# Substitutions in a nanobody directed at a DNA binding protein

The target is a DNA binding protein, possibly a single domain of it.

Target sequence: MATDKTQGLPHVAAATAAEIAAAAIAPFVQKRLASLTRSRDACEAELKIVSDVPGFEARVKYLTKRVQDLNSQIFPLVNK

Starting nanobody, numbered sequentially along the chain: QLQLQESGPGLVKPSETLSLTCTVSGGSISRRLYSWSWIRQPPGKGLEWIGHIFSVGVPFYNPSLENRVTISVDTSKNQFSLKLSSVTAADTAVYYCARGDIQSVFGYDFDYRGQGTLVTVSS

A model of the two together, with the target as the first chain:
Amino acid sequence: MATDKTQGLPHVAAATAAEIAAAAIAPFVQKRLASLTRSRDACEAELKIVSDVPGFEARVKYLTKRVQDLNSQIFPLVNK
Amino acid sequence: QLQLQESGPGLVKPSETLSLTCTVSGGSISRRLYSWSWIRQPPGKGLEWIGHIFSVGVPFYNPSLENRVTISVDTSKNQFSLKLSSVTAADTAVYYCARGDIQSVFGYDFDYRGQGTLVTVSS
Repeated sequence: MATDKTQGLPHVAAATAAEIAAAAIAPFVQKRLASLTRSRDACEAELKIVSDVPGFEARVKYLTKRVQDLNSQIFPLVNK
Repeated sequence: QLQLQESGPGLVKPSETLSLTCTVSGGSISRRLYSWSWIRQPPGKGLEWIGHIFSVGVPFYNPSLENRVTISVDTSKNQFSLKLSSVTAADTAVYYCARGDIQSVFGYDFDYRGQGTLVTVSS
């Protein structure tokens, strides 16, 4: 999707310079979002399996930090 | 049933540190998948998520506040706490503690919340 900046100016190809630049990088952003999401989902799946298992405290801590880091990278991409 | 109760001073002077404790009863804070959050509502405004912590000691903070916020957990006391440094009048709000999960920051979908405590920042 094009960004919400600069109102739709009349032109046959009514794309602004910002919209052209956004279209050029959209496939890259989508590929990165998909990769981040796969990694986050895998970590969450393991986390749910091991979360209350005795002796897995360090793994739970690592996975929790990882999910939070991935979410902090994912969230800005989804909300733009 | 699980209950959360906020406690702490209702009045804080500008530039000082706001300090609150949430006491959890009717359940254990040690369950590792639950996030323990602080949220606030300034007068006439919507809810703002401040941050959360997991019992394994992993905090995550609202980026707009993170340089001033510390959230801690004490599993032996079944409590978690908020410290917000360098407060101004903009930090006047009703403060709530809440339980959720790692995703709750995105949707404000907490399954238990305290009744809230008003903290006023004033000279």

All structures are predicted, and every binding outcome is computed from them rather than measured.

## p.Val58Ile/p.Pro59Thr/p.Phe60Lys

The CDR2 mutant p.Val58Ile/p.Pro59Thr/p.Phe60Lys ranks far higher than the start and becomes the running best. Ile58 places a larger branched side chain against the same target residues, Lys61, Thr64 and Lys65, while Thr59, like proline, only grazes target Gln68. Lys60 still rests on Gln68 but replaces packing against target Ser72 with a hydrogen bond. Binder Ile102 shifts from target Gln68 to Glu44, and binder Phe106 leaves target Asn71. Fuller packing and a polar partner for serine may both help, but their effects are not separated.

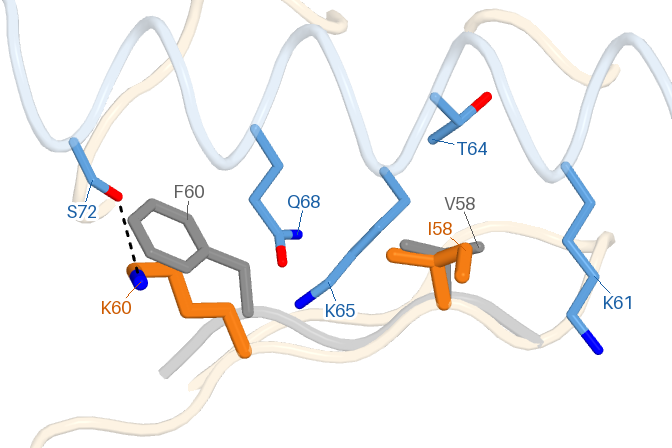
Substitutions p.Val58Ile/p.Phe60Lys beside target Lys61, Thr64, Lys65, Gln68 and Ser72, with old side chains gray, new ones orange and target residues blue. Each close-up shows one of several predicted models, with close polar atoms joined by dashes; the discussion ignores those that don't recur across predictions.

## p.Arg32Lys

Predicted affinity falls sharply with p.Arg32Lys in CDR1. Arg32 lies against target Ser51, Glu57 and Val60, hydrogen bonds to the backbone of Ser51 and Val53, and has a main-chain hydrogen bond with Asp52. Lysine retains only the Ser51 and Val60 packing. Binder Arg31 also loses its salt bridge to target Asp52, and binder Leu33 loses Ser51. Positive charge alone seems insufficient, probably because lysine cannot reproduce arginine's spread of hydrogen bond donors.

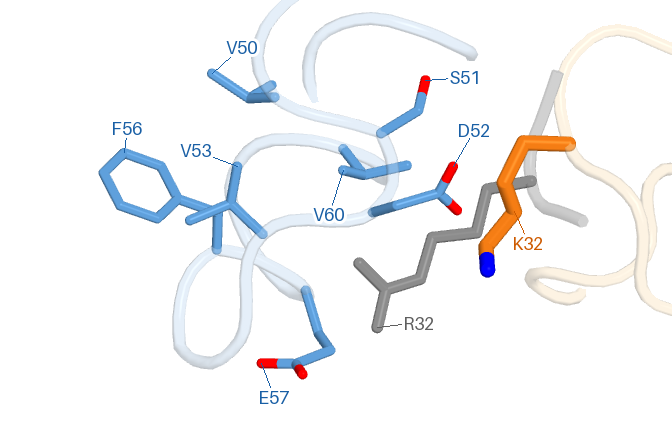
Substitution p.Arg32Lys among target Ser51, Asp52, Val53, Glu57 and Val60.

## p.Arg32Ser

The p.Arg32Ser mutant ranks far lower than the running best. Serine merely brushes target Ser51 and Val60, and appears too short to replace arginine's hydrogen bonds. A new backbone bond between binder Thr59 and target Gln68 does not compensate.

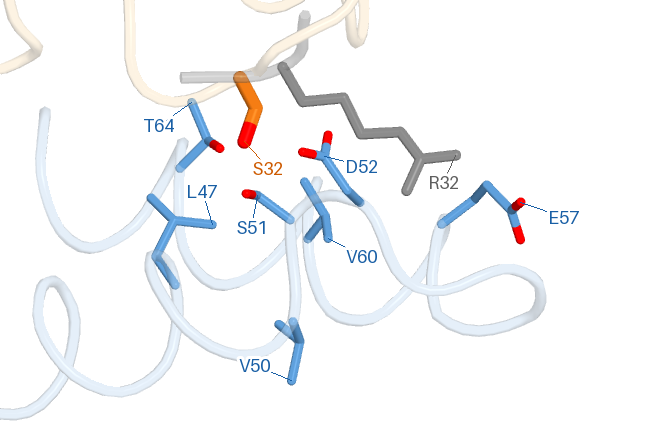
Substitution p.Arg32Ser with target Ser51, Asp52, Glu57 and Val60.

## p.Ser30Tyr

With p.Ser30Tyr, predicted affinity is essentially unchanged, and the substitution is not kept. Both side chains make only marginal contact with target Asp52, suggesting that this CDR1 position offers a ring little to engage.

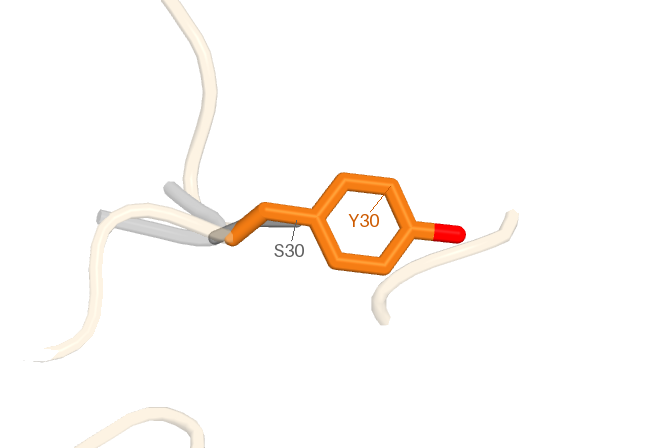
Substitution p.Ser30Tyr, with no target residue near enough to draw.

## p.Phe54His/p.Ile58Lys/p.Ile102Thr

Combining p.Phe54His/p.Ile58Lys/p.Ile102Thr brings a steep fall in predicted affinity. The original hydrophobic residues all touch target Thr64, with binder Ile58 also meeting Lys61 and Lys65, and CDR3 Ile102 meeting Glu44 and Val67. The mutant cannot be placed reliably, so lost nonpolar packing and repulsion between Lys58 and the target lysines remain conjectures.

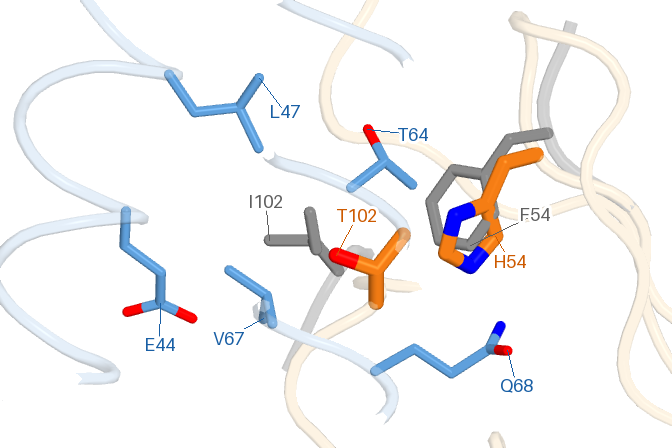
Substitutions p.Phe54His/p.Ile102Thr overlaid on the earlier pose, near target Glu44, Thr64, Val67 and Gln68.

## p.Phe54Tyr/p.Val56Ile/p.Val105Ile

The mutant p.Phe54Tyr/p.Val56Ile/p.Val105Ile ranks lower. Tyr54 stays on target Thr64, and Ile56 extends valine's contact with target Lys61 to Val60 and Thr64. However, Ile105 in CDR3 loses valine's contact with target Phe75, and binder Ile58 loses Lys65. Added bulk may disturb the fit, although no single substitution can be blamed.

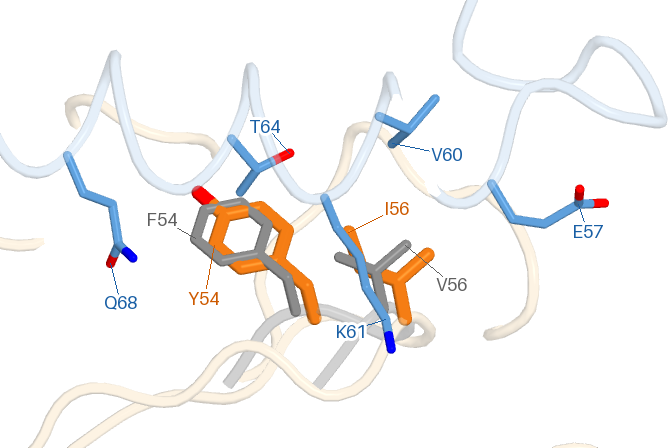
Substitutions p.Phe54Tyr/p.Val56Ile beside target Val60, Lys61 and Thr64.

## p.Thr59Arg

A large fall in predicted affinity follows p.Thr59Arg. Thr59 has only a glancing contact with target Gln68, and the mutant's placement is uncertain, so the contacts do not explain the result.

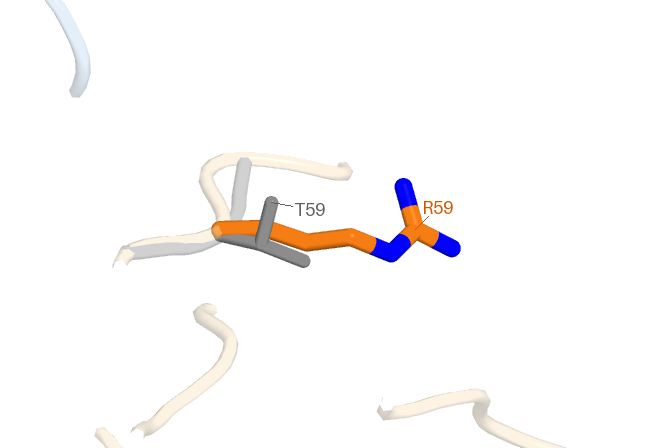
Substitution p.Thr59Arg overlaid on the earlier pose, with no target residue within drawing range.

## p.Arg31Ser

The CDR1 mutant p.Arg31Ser ranks much lower. Arg31 lies against target Asp52 and forms a salt bridge with it, whereas serine finds no lasting contact. Neighbouring Arg32 also loses its hydrogen bonds to target Asp52 and Val53, although binder Thr59 gains a backbone bond to Gln68. The charge pair probably helps hold CDR1 against this target loop.

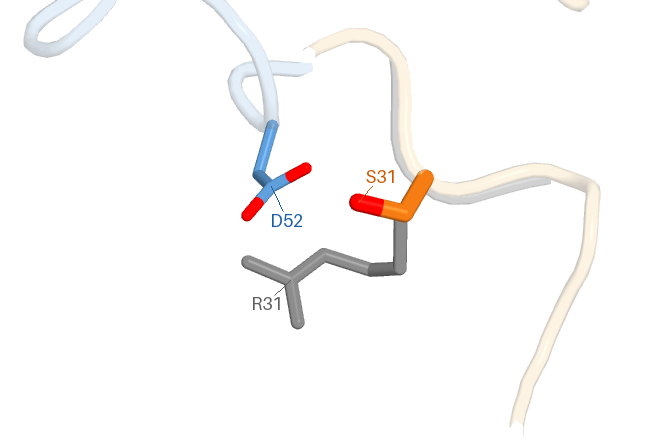
Substitution p.Arg31Ser opposite target Asp52.

## p.Lys60Gln/p.Gln103Gly/p.Val105Asn

The ranking stays about level with p.Lys60Gln/p.Gln103Gly/p.Val105Asn, so the running best stands. Gln60 preserves lysine's contacts with target Gln68 and Ser72, Asn105 takes valine's place against target Phe75, and binder Thr59 gains a backbone bond to Gln68. Gly103 gives up glutamine's hydrogen bond and packing with target Glu44. Gains and losses may cancel.

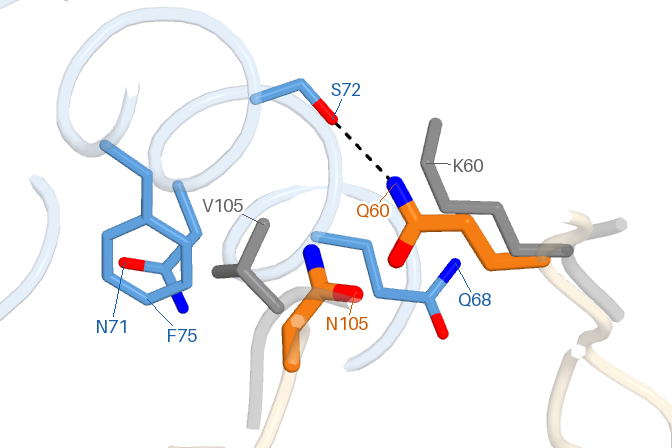
Substitutions p.Lys60Gln/p.Val105Asn with target Gln68, Asn71, Ser72 and Phe75.

## p.Ser30Asp/p.Arg32Tyr/p.Val56Pro

For p.Ser30Asp/p.Arg32Tyr/p.Val56Pro, predicted affinity falls markedly. No dependable arrangement of the complex emerges. Removing Arg32, with its bonds to the target loop, is a plausible cause, but Asp30 could also repel target Asp52, and proline could distort CDR2 where Val56 meets target Lys61.

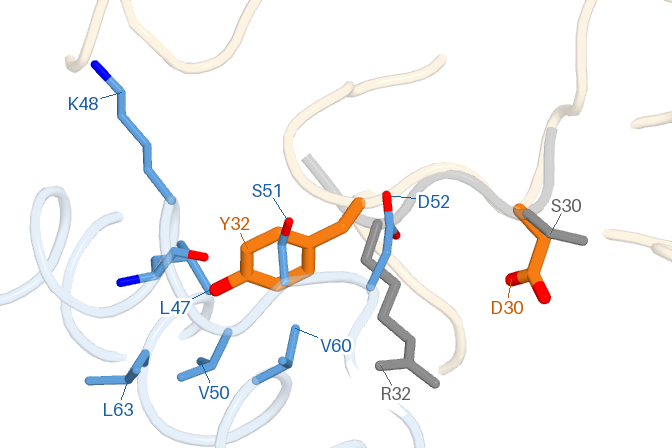
Substitutions p.Ser30Asp/p.Arg32Tyr overlaid on the earlier pose, near target Ser51, Asp52 and Val60.

## p.Arg32Phe

With p.Arg32Phe, the nanobody ranks far lower. Its binding geometry is unresolved, but a phenyl ring cannot donate arginine's hydrogen bonds to the backbone of target Ser51 and Val53. Bulk alone appears inadequate here.

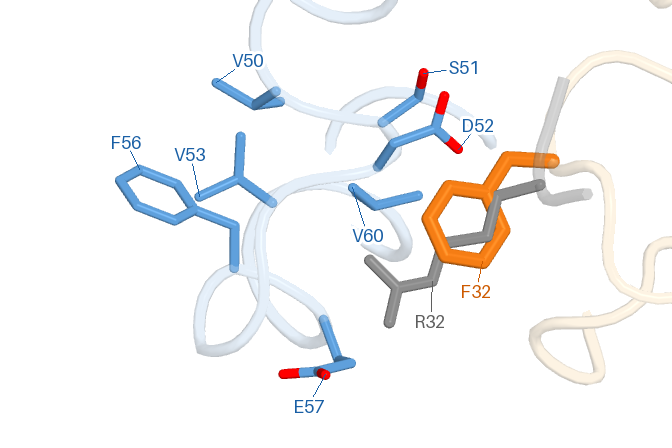
Substitution p.Arg32Phe with target Ser51, Val53, Glu57 and Val60.

## p.Arg32Glu

Charge reversal by p.Arg32Glu makes predicted affinity fall steeply. The modelled complex is too uncertain to assign contacts. In arginine's place, a carboxylate would face the target's backbone oxygens and acidic Asp52 and Glu57, a probable mismatch.

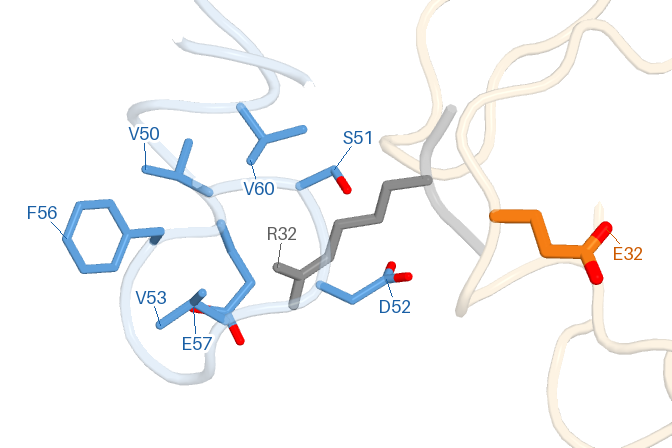
Substitution p.Arg32Glu overlaid on the earlier pose, beside target Ser51, Asp52, Val53 and Glu57.

## p.Leu33Asn/p.Phe54Ser/p.Val56Asp

The p.Leu33Asn/p.Phe54Ser/p.Val56Asp mutant ranks far lower. In the running best, Leu33 covers target Leu47, Lys48 and Ser51, while binder Phe54 and Val56 meet Thr64 and Lys61, respectively. Polar replacements presumably weaken this packing, though the mutant has no trustworthy pose to confirm it.

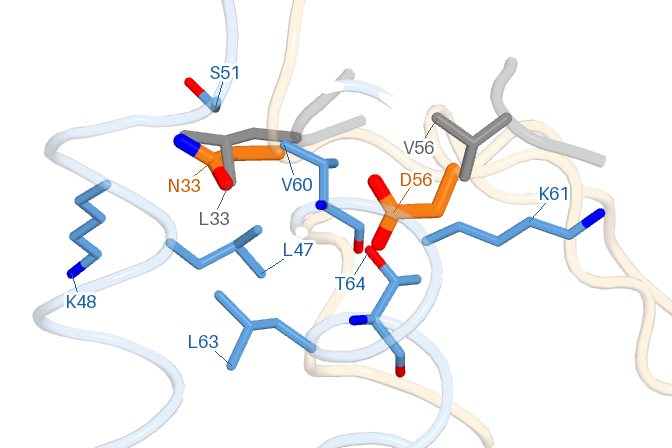
Substitutions p.Leu33Asn/p.Val56Asp overlaid on the earlier pose, with target Leu47, Lys48, Ser51 and Lys61.

## p.Arg31Gly/p.Arg32Gly/p.Gln103Phe

Predicted affinity falls heavily for p.Arg31Gly/p.Arg32Gly/p.Gln103Phe. The glycines remove the side chains that grip the target loop around Asp52, and phenylalanine cannot reproduce the hydrogen bond from Gln103 to target Glu44. The new contacts are uncertain, but the single mutants suggest that losing the arginines could suffice.

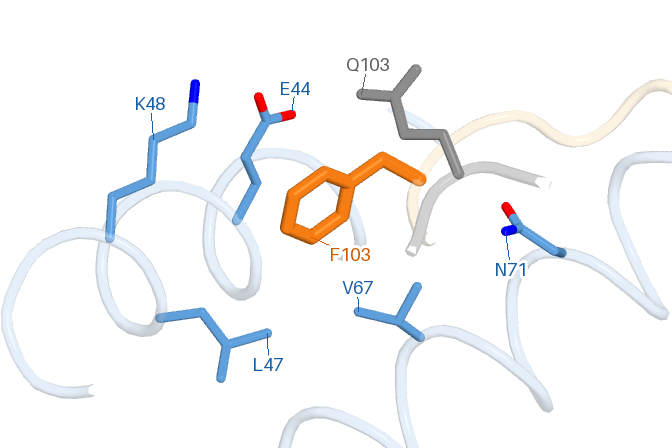
Substitution p.Gln103Phe near target Glu44, Leu47, Lys48, Val67 and Asn71.

## p.Ile58Met

On its own, p.Ile58Met ranks much lower. Ile58 nestles among target Lys61, Thr64 and Lys65, whereas the methionine mutant cannot be positioned with confidence. Because valine also packs here, the site may prefer a compact, β-branched residue to a long, flexible one.

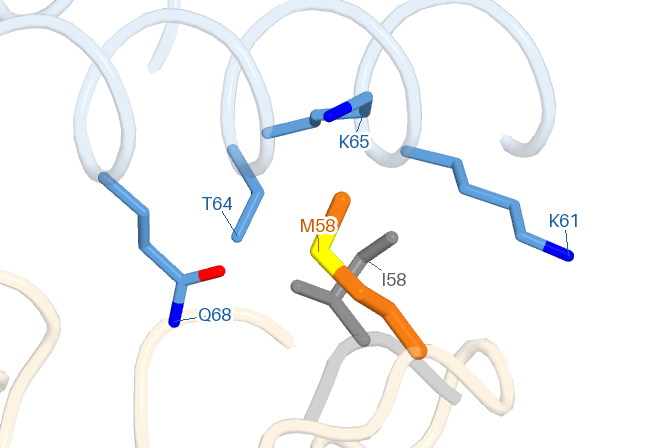
Substitution p.Ile58Met beside target Lys61, Thr64, Lys65 and Gln68.

## p.Lys60Gln

Predicted affinity rises with p.Lys60Gln alone, and this mutant becomes the running best. Like lysine, glutamine lies against target Gln68 and hydrogen bonds to Ser72. The contacts change elsewhere: binder Thr59 gains a backbone bond to Gln68, Ile102 returns from target Glu44 to Gln68, and Phe106 regains target Asn71. A neutral amide may let CDR2 and CDR3 settle better along the helix. The result also suggests that p.Gln103Gly/p.Val105Asn together offset this benefit earlier.

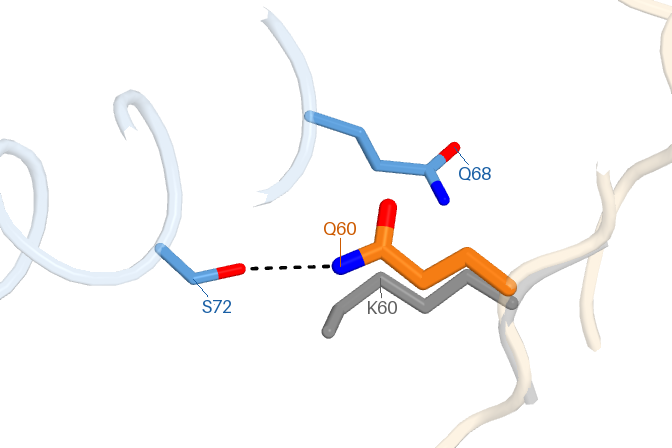
Substitution p.Lys60Gln with target Gln68 and Ser72.

## p.Gln103Leu

Added to the Gln60 design, p.Gln103Leu ranks lower and is discarded. Here Gln103 only skims target Arg40, Glu44 and Asn71, and leucine retains just a faint contact with Glu44. The cost may be indirect, since neighbouring Ile102 loses its packing against target Thr64 and Gln68.

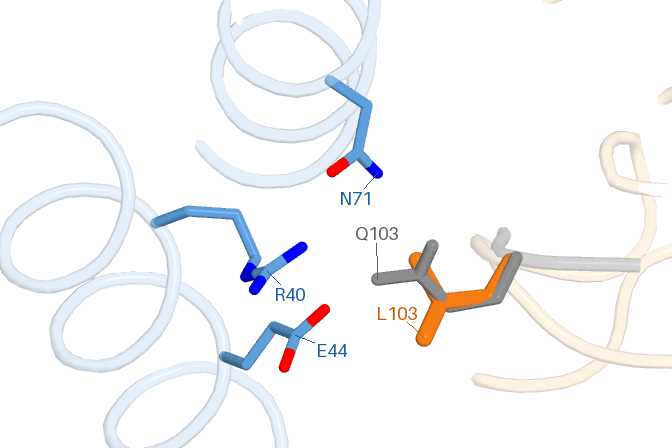
Substitution p.Gln103Leu near target Arg40, Glu44 and Asn71.

## The design carrying p.Val58Ile/p.Pro59Thr/p.Phe60Gln

The best design overall carries p.Val58Ile/p.Pro59Thr/p.Phe60Gln. It ranks far higher than the start, and its interface is predicted with confidence.

Final sequence: QLQLQESGPGLVKPSETLSLTCTVSGGSISRRLYSWSWIRQPPGKGLEWIGHIFSVGITQYNPSLENRVTISVDTSKNQFSLKLSSVTAADTAVYYCARGDIQSVFGYDFDYRGQGTLVTVSS

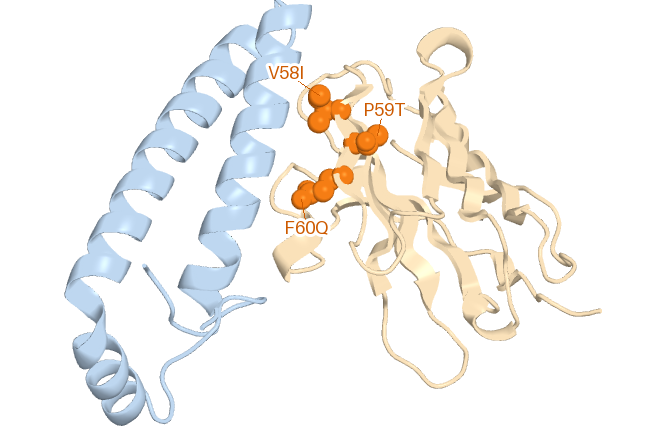
The whole final complex, with the target pale blue, the binder pale orange and the side chains of p.Val58Ile/p.Pro59Thr/p.Phe60Gln as orange spheres.

At the target loop, the predictions favor arginine at binder positions 31 and 32, the first pairing with Asp52 and the second bonding to the backbone. Along the helical surface, they favor hydrophobic packing from binder Leu33, Phe54, Val56, Ile58 and Ile102, although only position 58 is tested alone. At position 60, glutamine is preferred to lysine opposite target Gln68 and Ser72. Binder His52 and Thr59 add hydrogen bonds to Gln68, and binder Phe106 covers Asn71 and Phe75; alternatives to His52 and Phe106 are untested.

The predictions argue against replacing either arginine, even with lysine at 32, and against making several packing residues polar together. They also disfavor methionine at 58, arginine at 59 and leucine at 103, so even lightly contacting positions call for care.